Varying a nanobody against a LytR/AlgR family response regulator

The target was a LytR/AlgR family response regulator protein from Bacteroidales: MKWFELLQQPQEEIESIFVKSDYKLIQVELKNILYIEGLKDYIKIYEENSPKPILSLMSMKSIEELLPASRFIRVHRSYIVQKDKIRIIDRGRIVFGKNYIPVSDSYKQIFQDFLNKRS

The starting binder was this nanobody, numbered sequentially along its chain: QVQLQESGGGLVQAGGSLRLSCAASGRTGILKEMGWFRQAPGKEREFVAAITRRGIMSYDADSVKGRFAISRDNAKNTVYLQMNSLKPEDTAVYYCAAAEKVGLYFTESDADYWGQGTQVTVSS

Modelled complex:
Amino acid sequence: MKWFELLQQPQEEIESIFVKSDYKLIQVELKNILYIEGLKDYIKIYEENSPKPILSLMSMKSIEELLPASRFIRVHRSYIVQKDKIRIIDRGRIVFGKNYIPVSDSYKQIFQDFLNKRS
Amino acid sequence: QVQLQESGGGLVQAGGSLRLSCAASGRTGILKEMGWFRQAPGKEREFVAAITRRGIMSYDADSVKGRFAISRDNAKNTVYLQMNSLKPEDTAVYYCAAAEKVGLYFTESDADYWGQGTQVTVSS
């Protein structure tokens, strides 16, 4: 039983999610998320206009299940990006300021399909 | 069924700027990505920059690194390449290219339509 998911708004209509960070449950607004990076047992949630990511003890699979697939796309075993925040691709990498997000071989077709469907 | 017309090339001194334009005509509604390649004498044609209909931009960072900016006017079916801080090694024929599909990379083989090219010469 996915109790936590039942407490969330429907995925396609949610404006925020709750993640556990530093022993607290914090609200993260989806509109502010640029991308999510996986790091061993933790994820880092990178937000627009914030220099520090939010760290949470959870898997990439778990956060992927919380996020609406209409707005977020996995591009690497270690990266999920928000579709509407993608503006620059540099030699196959998604650019957020000075950070470059790879699109790995196993995710390239999925990402290319996404790019073509938005046009 | 799609024609591409480049303009804006010419001779410029190193450190200068040029703005290239590429106007698409014909059956332009099938185009999802447009961009620029360049070919210097004796070299292979190389990717410079591209932009999707929705404005996602692609660049080859090694060759242009922050000096060039691509943009698009969808109402005019025209893409622009703003080239700043030009160097002699930017001297090439610049080709507009367009594709019916978007890829992670905009390769020569993915381009369905090509312009005739416009010469850019950067003097030292």
């Amino acid at each position: 039983m996915k109790w936590f998911e039942l407490l969330q708004q429907p995925q396609e209509e949610i404006e925020s999610i709750f993640v556990k960070s530093d022993y607290k449950l914090i609200q993260v607004e989806l509109k502010n998320i640029l991308y999510i990076e996986g790091l061993k047992d933790y994820i880092k949630i990178y937000e627009e206009n914030s220099p520090k990511p939010i760290l949470s003890l959870m898997s990439m699979k778990s956060i992927e299940e919380l996020l609406p697939a209409s707005r977020f796309i996995r591009v690497h075993r270690s990266y999920i990006v928000q579709k509407d925040k993608i503006r620059i691709i540099d030699r196959g990498r998604i650019v957020f300021g000075k950070n470059y997000i790879p699109v790995s071989d196993s995710y390239k077709q999925i990402f290319q399909d996404f790019l073509n469907k938005r046009s | 069924q799609v024609q591409l017309q480049e303009s804006g090339g010419g001779l410029v001194q190193a450190g200068g700027s040029l703005r290239l334009s590429c106007a698409a005509s014909g059956r332009t509604g099938i185009l999802k990505e447009m961009g620029w390649f360049r070919q210097a004498p004796g070299k292979e044609r190389e990717f410079v920059a591209a932009i999707t209909r929705r404005g996602i931009m692609s660049y080859d960072a090694d060759s242009v690194k922050g000096r060039f900016a691509i943009s698009r006017d969808n109402a005019k079916n025209t893409v622009y390449l703003q080239m700043n801080s030009l160097k002699p090694e930017d001297t090439a024929v610049y080709y507009c290219a367009a594709a019916e599909k978007v890829g992670l990379y905009f390769t020569e083989s993915d381009a369905d339509y090509w312009g005739q090219g416009t010469q850019v010469t950067v003097s030292s």

All structures here were predicted, and every binding outcome was computed from them rather than measured.

When introduced into the starting binder, our baseline, the CDR3 mutation Y105F had essentially no effect on predicted binding. Both rings lay against target R91 and G92, so the hydroxyl seemed dispensable. The baseline stayed as it was.

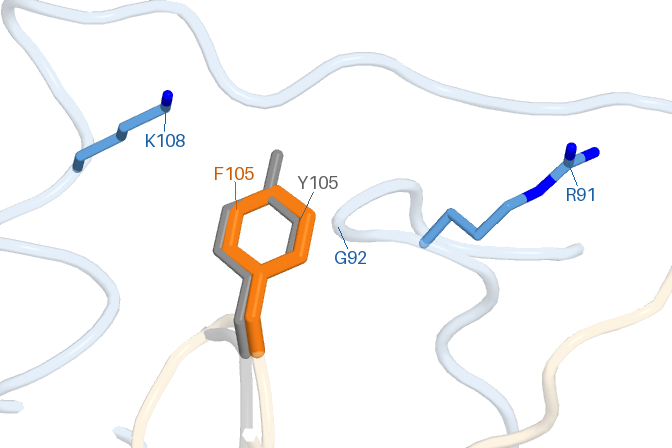
Y105F is shown near target R91, G92 and K108, with the old side chain gray, the new one orange and target residues blue. Each close-up shows one of several predicted models, with close polar atoms joined by dashes; only those that persist from model to model count as bonds in the text.

Following M57V and V102Y, the modelled complex was far less stable. In CDR2, M57 had touched target I88 and made backbone hydrogen bonds with R87 and I89. In CDR3, V102 had rested on target L115, its backbone bonded to N116. The variant could not be placed reliably, and either mutation could have been responsible.

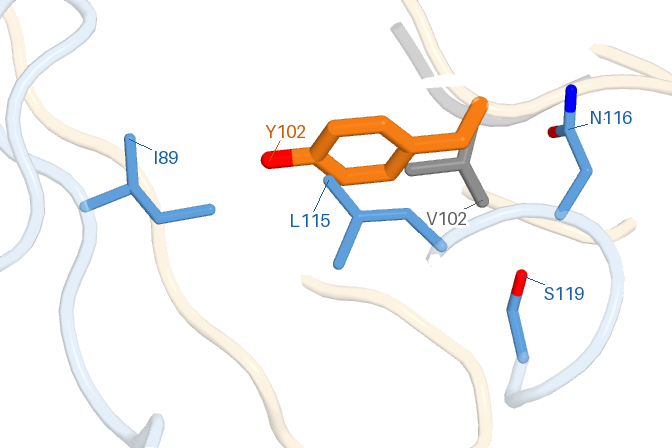
V102Y is shown with target I89, L115, N116 and S119.

With I56Y and V102M, predicted binding fell far below the baseline. I56, in CDR2, had nestled against target I86 and I89. Both replacements were larger and may have crowded these hydrophobic contacts, but no dependable structure emerged to show it.

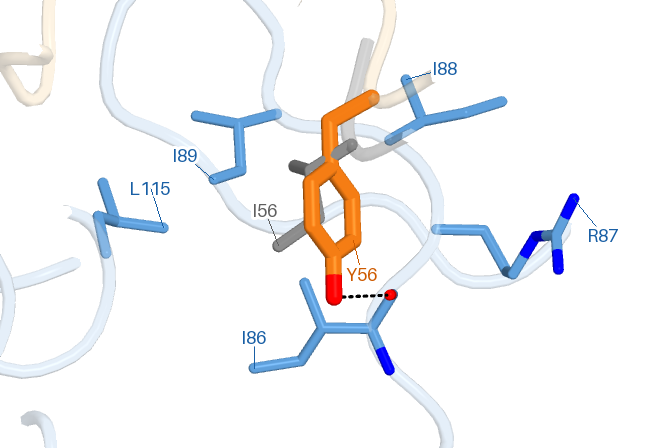
I56Y is shown with target I86, R87, I88, I89 and L115.

The predicted affinity of the R54H and L104R variant came out far behind, its placement uncertain. R54, in CDR2, had touched target R118 despite their like charges. L104, in CDR3, had sat among target G92, V103, K108, F111 and Q112. A positive charge would probably be unwelcome in that largely greasy pocket beside a lysine, though L104R was not tested alone.

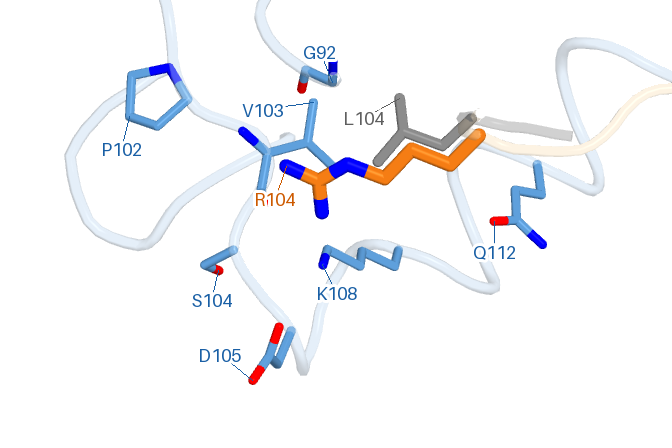
L104R, laid onto the earlier design's pose, is shown with target G92, V103, K108 and Q112.

S58G and Y105Q were expected to leave the binder holding the target far less tightly. S58, in CDR2, had only grazed target I89, while Y105 had covered R91 and G92. Glycine may have loosened the backbone, or glutamine made a poor cover, but the model was too uncertain to say.

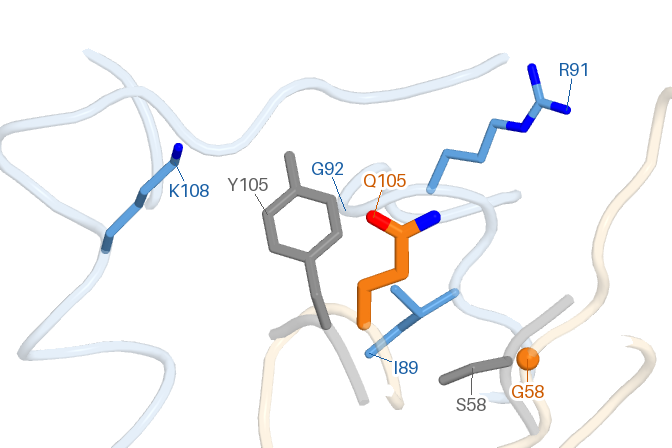
Y105Q and S58G are shown with target I89, R91, G92 and K108.

As a variant of the baseline, R53Y with Y105N was a far weaker predicted binder, again without a trustworthy placement. R53, in CDR2, had merely brushed target S119. A polar amide at binder position 105 had now accompanied a large loss twice, suggesting a need for hydrophobic surface there, though each time another mutation came along.

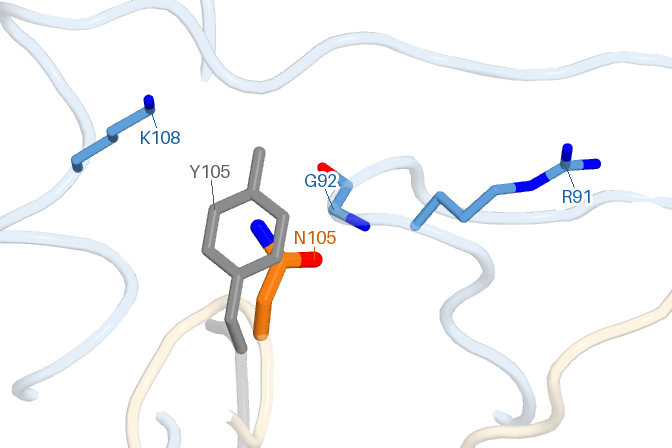
Y105N is shown with target R91, G92 and K108.

Introduced alone, L104F impaired predicted binding. Phenylalanine still touched target G92, V103, K108 and F111 and kept the backbone hydrogen bond to Q112, but lost leucine's packing against Q112. The flat ring apparently suited the pocket less well.

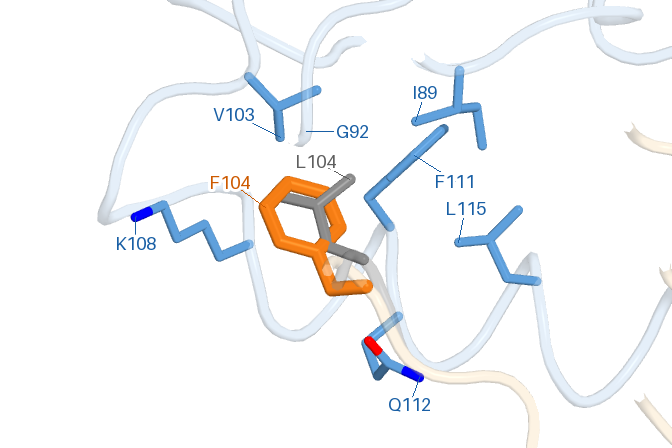
L104F is shown with target I89, G92, V103, K108, F111, Q112 and L115.

Following G103Y and Y105F, the modelled complex was more stable, and this variant became the baseline. In CDR3, G103 had skimmed target Q112 and L115, and Y103 only skimmed Q112. F105 kept target R91 and G92 and added K108, while binder V102 gained packing against target N116, and L104 against I89. Since Y105F alone had been neutral, G103Y probably mattered, by itself or in combination, perhaps by shaping the loop.

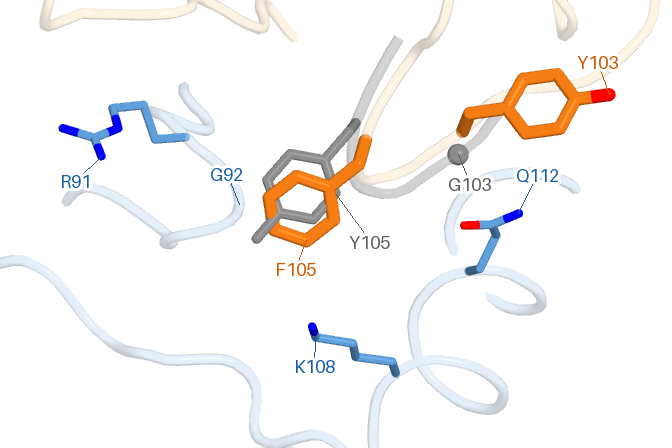
Y105F and G103Y are shown with target R91, G92, K108 and Q112.

With K32N and F105L, predicted binding went up, and both were carried forward. In CDR1, K32 had leaned on target S119, whereas N32 only grazed N116. L105 kept target R91 and G92 but gave up K108, and binder I56 newly reached target F114. The smaller side chains may have let the binder settle differently, but the contacts did not reveal which mutation helped.

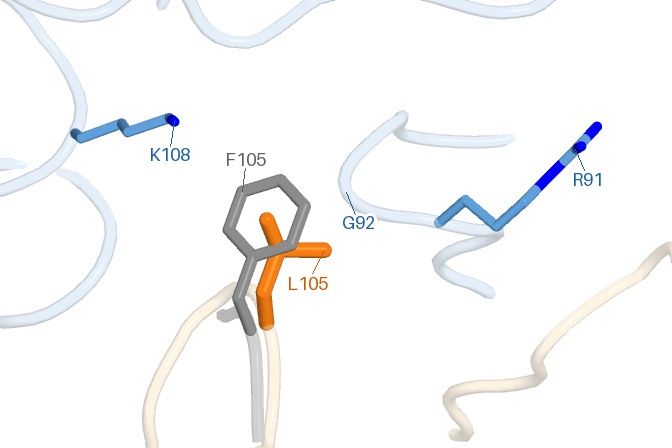
F105L is shown with target R91, G92 and K108.

The predicted affinity of the S58D and Y59T variant came out behind the baseline. Where S58 had grazed target I89, D58 formed a salt bridge with R91 and a hydrogen bond to its backbone. But Y59 had touched target I88 and paired its backbone with I89 and R91, and T59 kept only the bond to I89. Binder M57 also lost I88. The salt bridge seemingly could not repay the looser hold on this target strand.

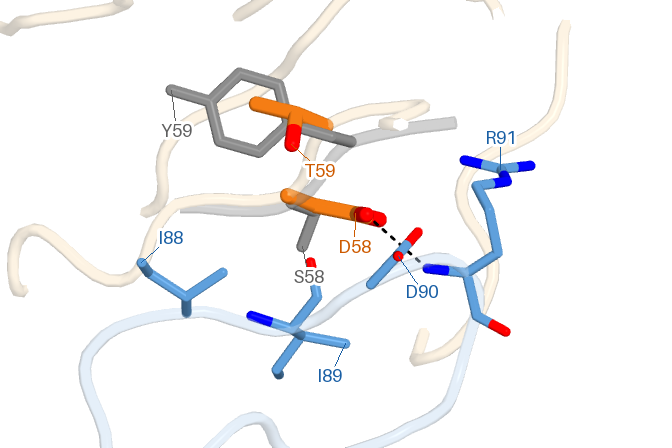
Y59T and S58D are shown with target I88, I89, D90 and R91.

R54E and I56Q were expected to make binding far weaker, and gave no credible complex. R54 had been only lightly touching target F114 and K117, while I56 lay against I86, I89 and F114. A polar glutamine on that hydrophobic patch was a plausible cause, though the charge reversal could also have contributed.

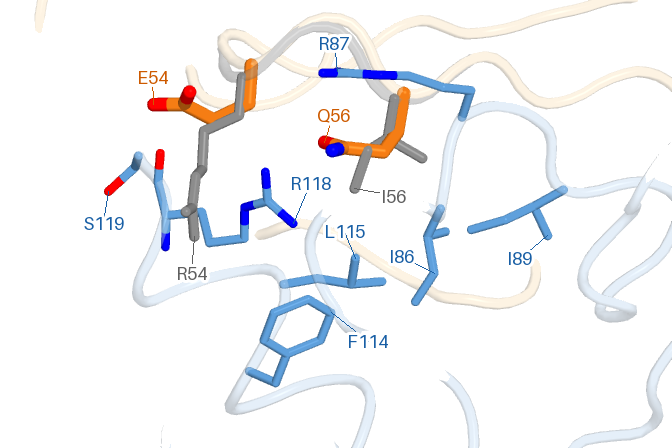
I56Q and R54E are shown with target I86, R87, I89, F114, L115, R118 and S119.

L104M made a far weaker predicted binder than the baseline. Methionine retained target G92, V103 and F111, but lost I89, K108 and Q112, including the backbone hydrogen bond. Binder I56 lost target F114, and V102 its packing against N116. New hydrogen bonds, from binder N32 to target R118 and from the V102 backbone to Q112, did not compensate. As with phenylalanine, hydrophobicity was apparently insufficient without leucine's branched shape.

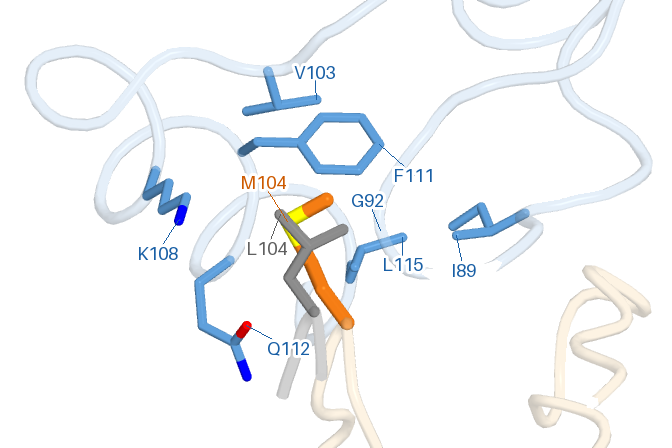
L104M is shown with target I89, G92, V103, K108, F111, Q112 and L115.

Introduced together, I56L and V102Y greatly impaired predicted binding and left the placement unresolved. I56 had contacted target I86, I89 and F114, and V102 had lain against L115 and N116. Tyrosine at 102 had again accompanied a large loss, hinting at crowding, but leucine's different branching at 56 could also have mattered.

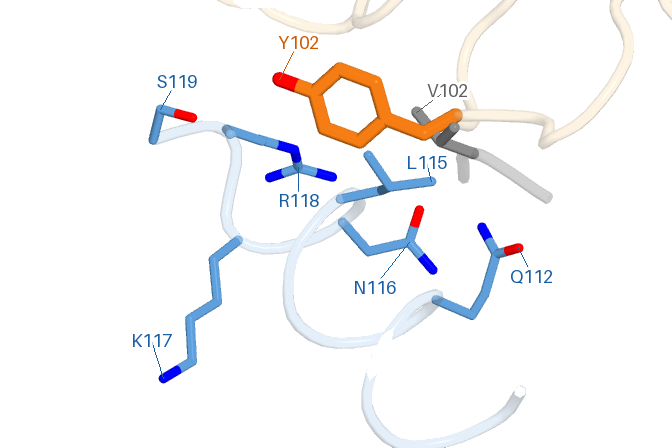
V102Y is shown with target Q112, L115, N116, K117, R118 and S119.

Following S58I, the modelled complex was about equally stable. Isoleucine made firm contact with target I89, which serine had only brushed, but binder I56 lost target F114 and L105 lost R91. These changes may have cancelled out, and the baseline kept its serine.

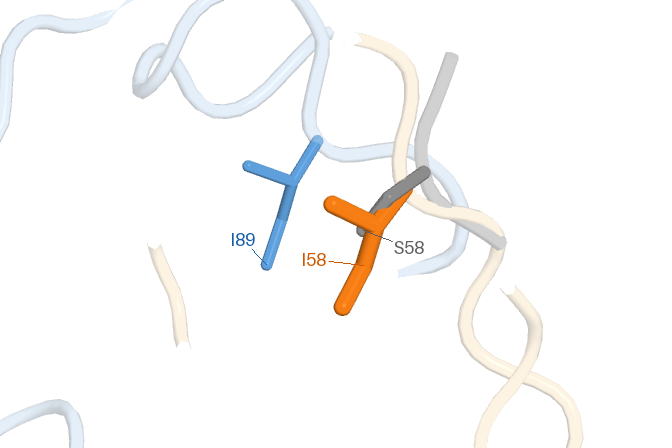
S58I is shown with target I89.

With Y59W and V102I, predicted binding dropped far below the baseline. Y59 had lined the target strand at I88 and I89, and V102 had met the helix at L115 and N116. Extra bulk at either site might have disrupted backbone hydrogen bonds, though no reliable structure was available to check.

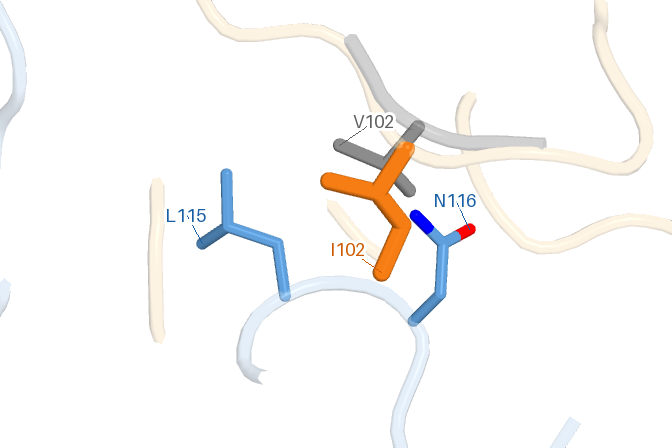
V102I, laid onto the earlier design's pose, is shown with target L115 and N116.

The predicted affinity of the V102G variant came out ahead, making it the baseline. Glycine gave up valine's packing against target L115 and N116 but kept the backbone hydrogen bond to N116. Binder N32 now bonded to the backbone of target L115, and binder K101 came to rest on N116. Removing the side chain probably let these neighbors approach the helix, which fitted the losses in every variant with a larger residue here.

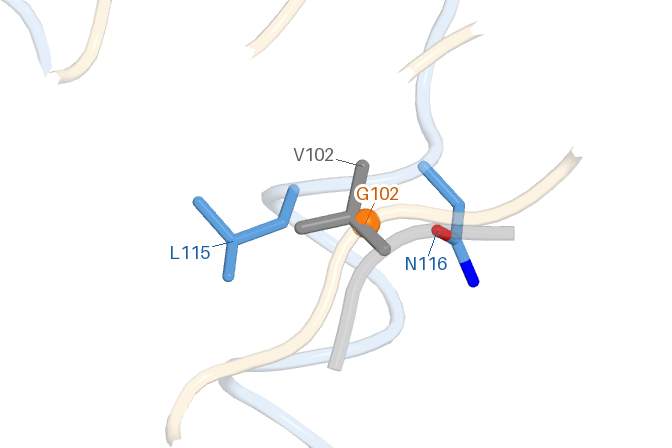
V102G is shown with target L115 and N116.

That variant was the best overall. Differing from the start by K32N, V102G, G103Y and Y105L, it had a confidently modelled interface and far better predicted binding: QVQLQESGGGLVQAGGSLRLSCAASGRTGILNEMGWFRQAPGKEREFVAAITRRGIMSYDADSVKGRFAISRDNAKNTVYLQMNSLKPEDTAVYYCAAAEKGYLLFTESDADYWGQGTQVTVSS

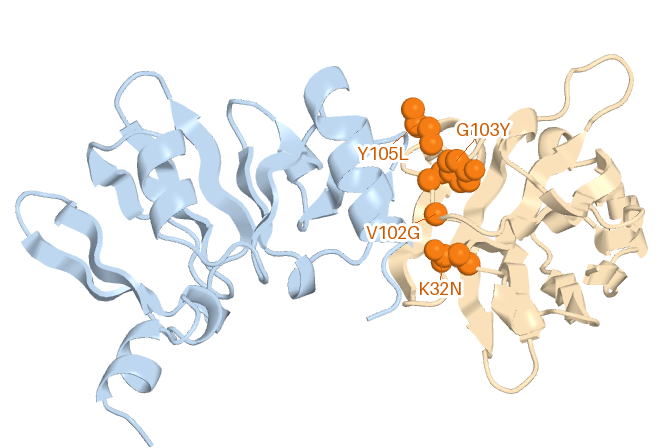
The whole final complex is shown with the target pale blue, the binder pale orange and side chains that differ from the start as orange spheres.

So what did this target want? Above all, the predictions favored leucine at binder position 104, nestled among target I89, G92, V103, K108, F111 and Q112. Beside it they favored a hydrophobic residue at 105, covering target R91 and G92, and probably tyrosine at 103. At 102 they favored glycine, its backbone bonded to target N116, with binder N32 reaching the same helix.

In CDR2, the favored designs kept I56 against target I86, I89, F114 and L115, and kept M57 and Y59 touching target I88, their backbones paired along the target's R87 to R91 stretch. In the final model, binder R54 also bonded to the backbone of target F114 and K117, and framework D62 formed a salt bridge with target R91. Position 58 tolerated serine or isoleucine.

The predictions argued most clearly against replacing L104, even with phenylalanine or methionine. Less certainly, because these mutations came in pairs, they argued against bulk at 102, polar amides at 105, and changes to R54, I56, M57 or Y59.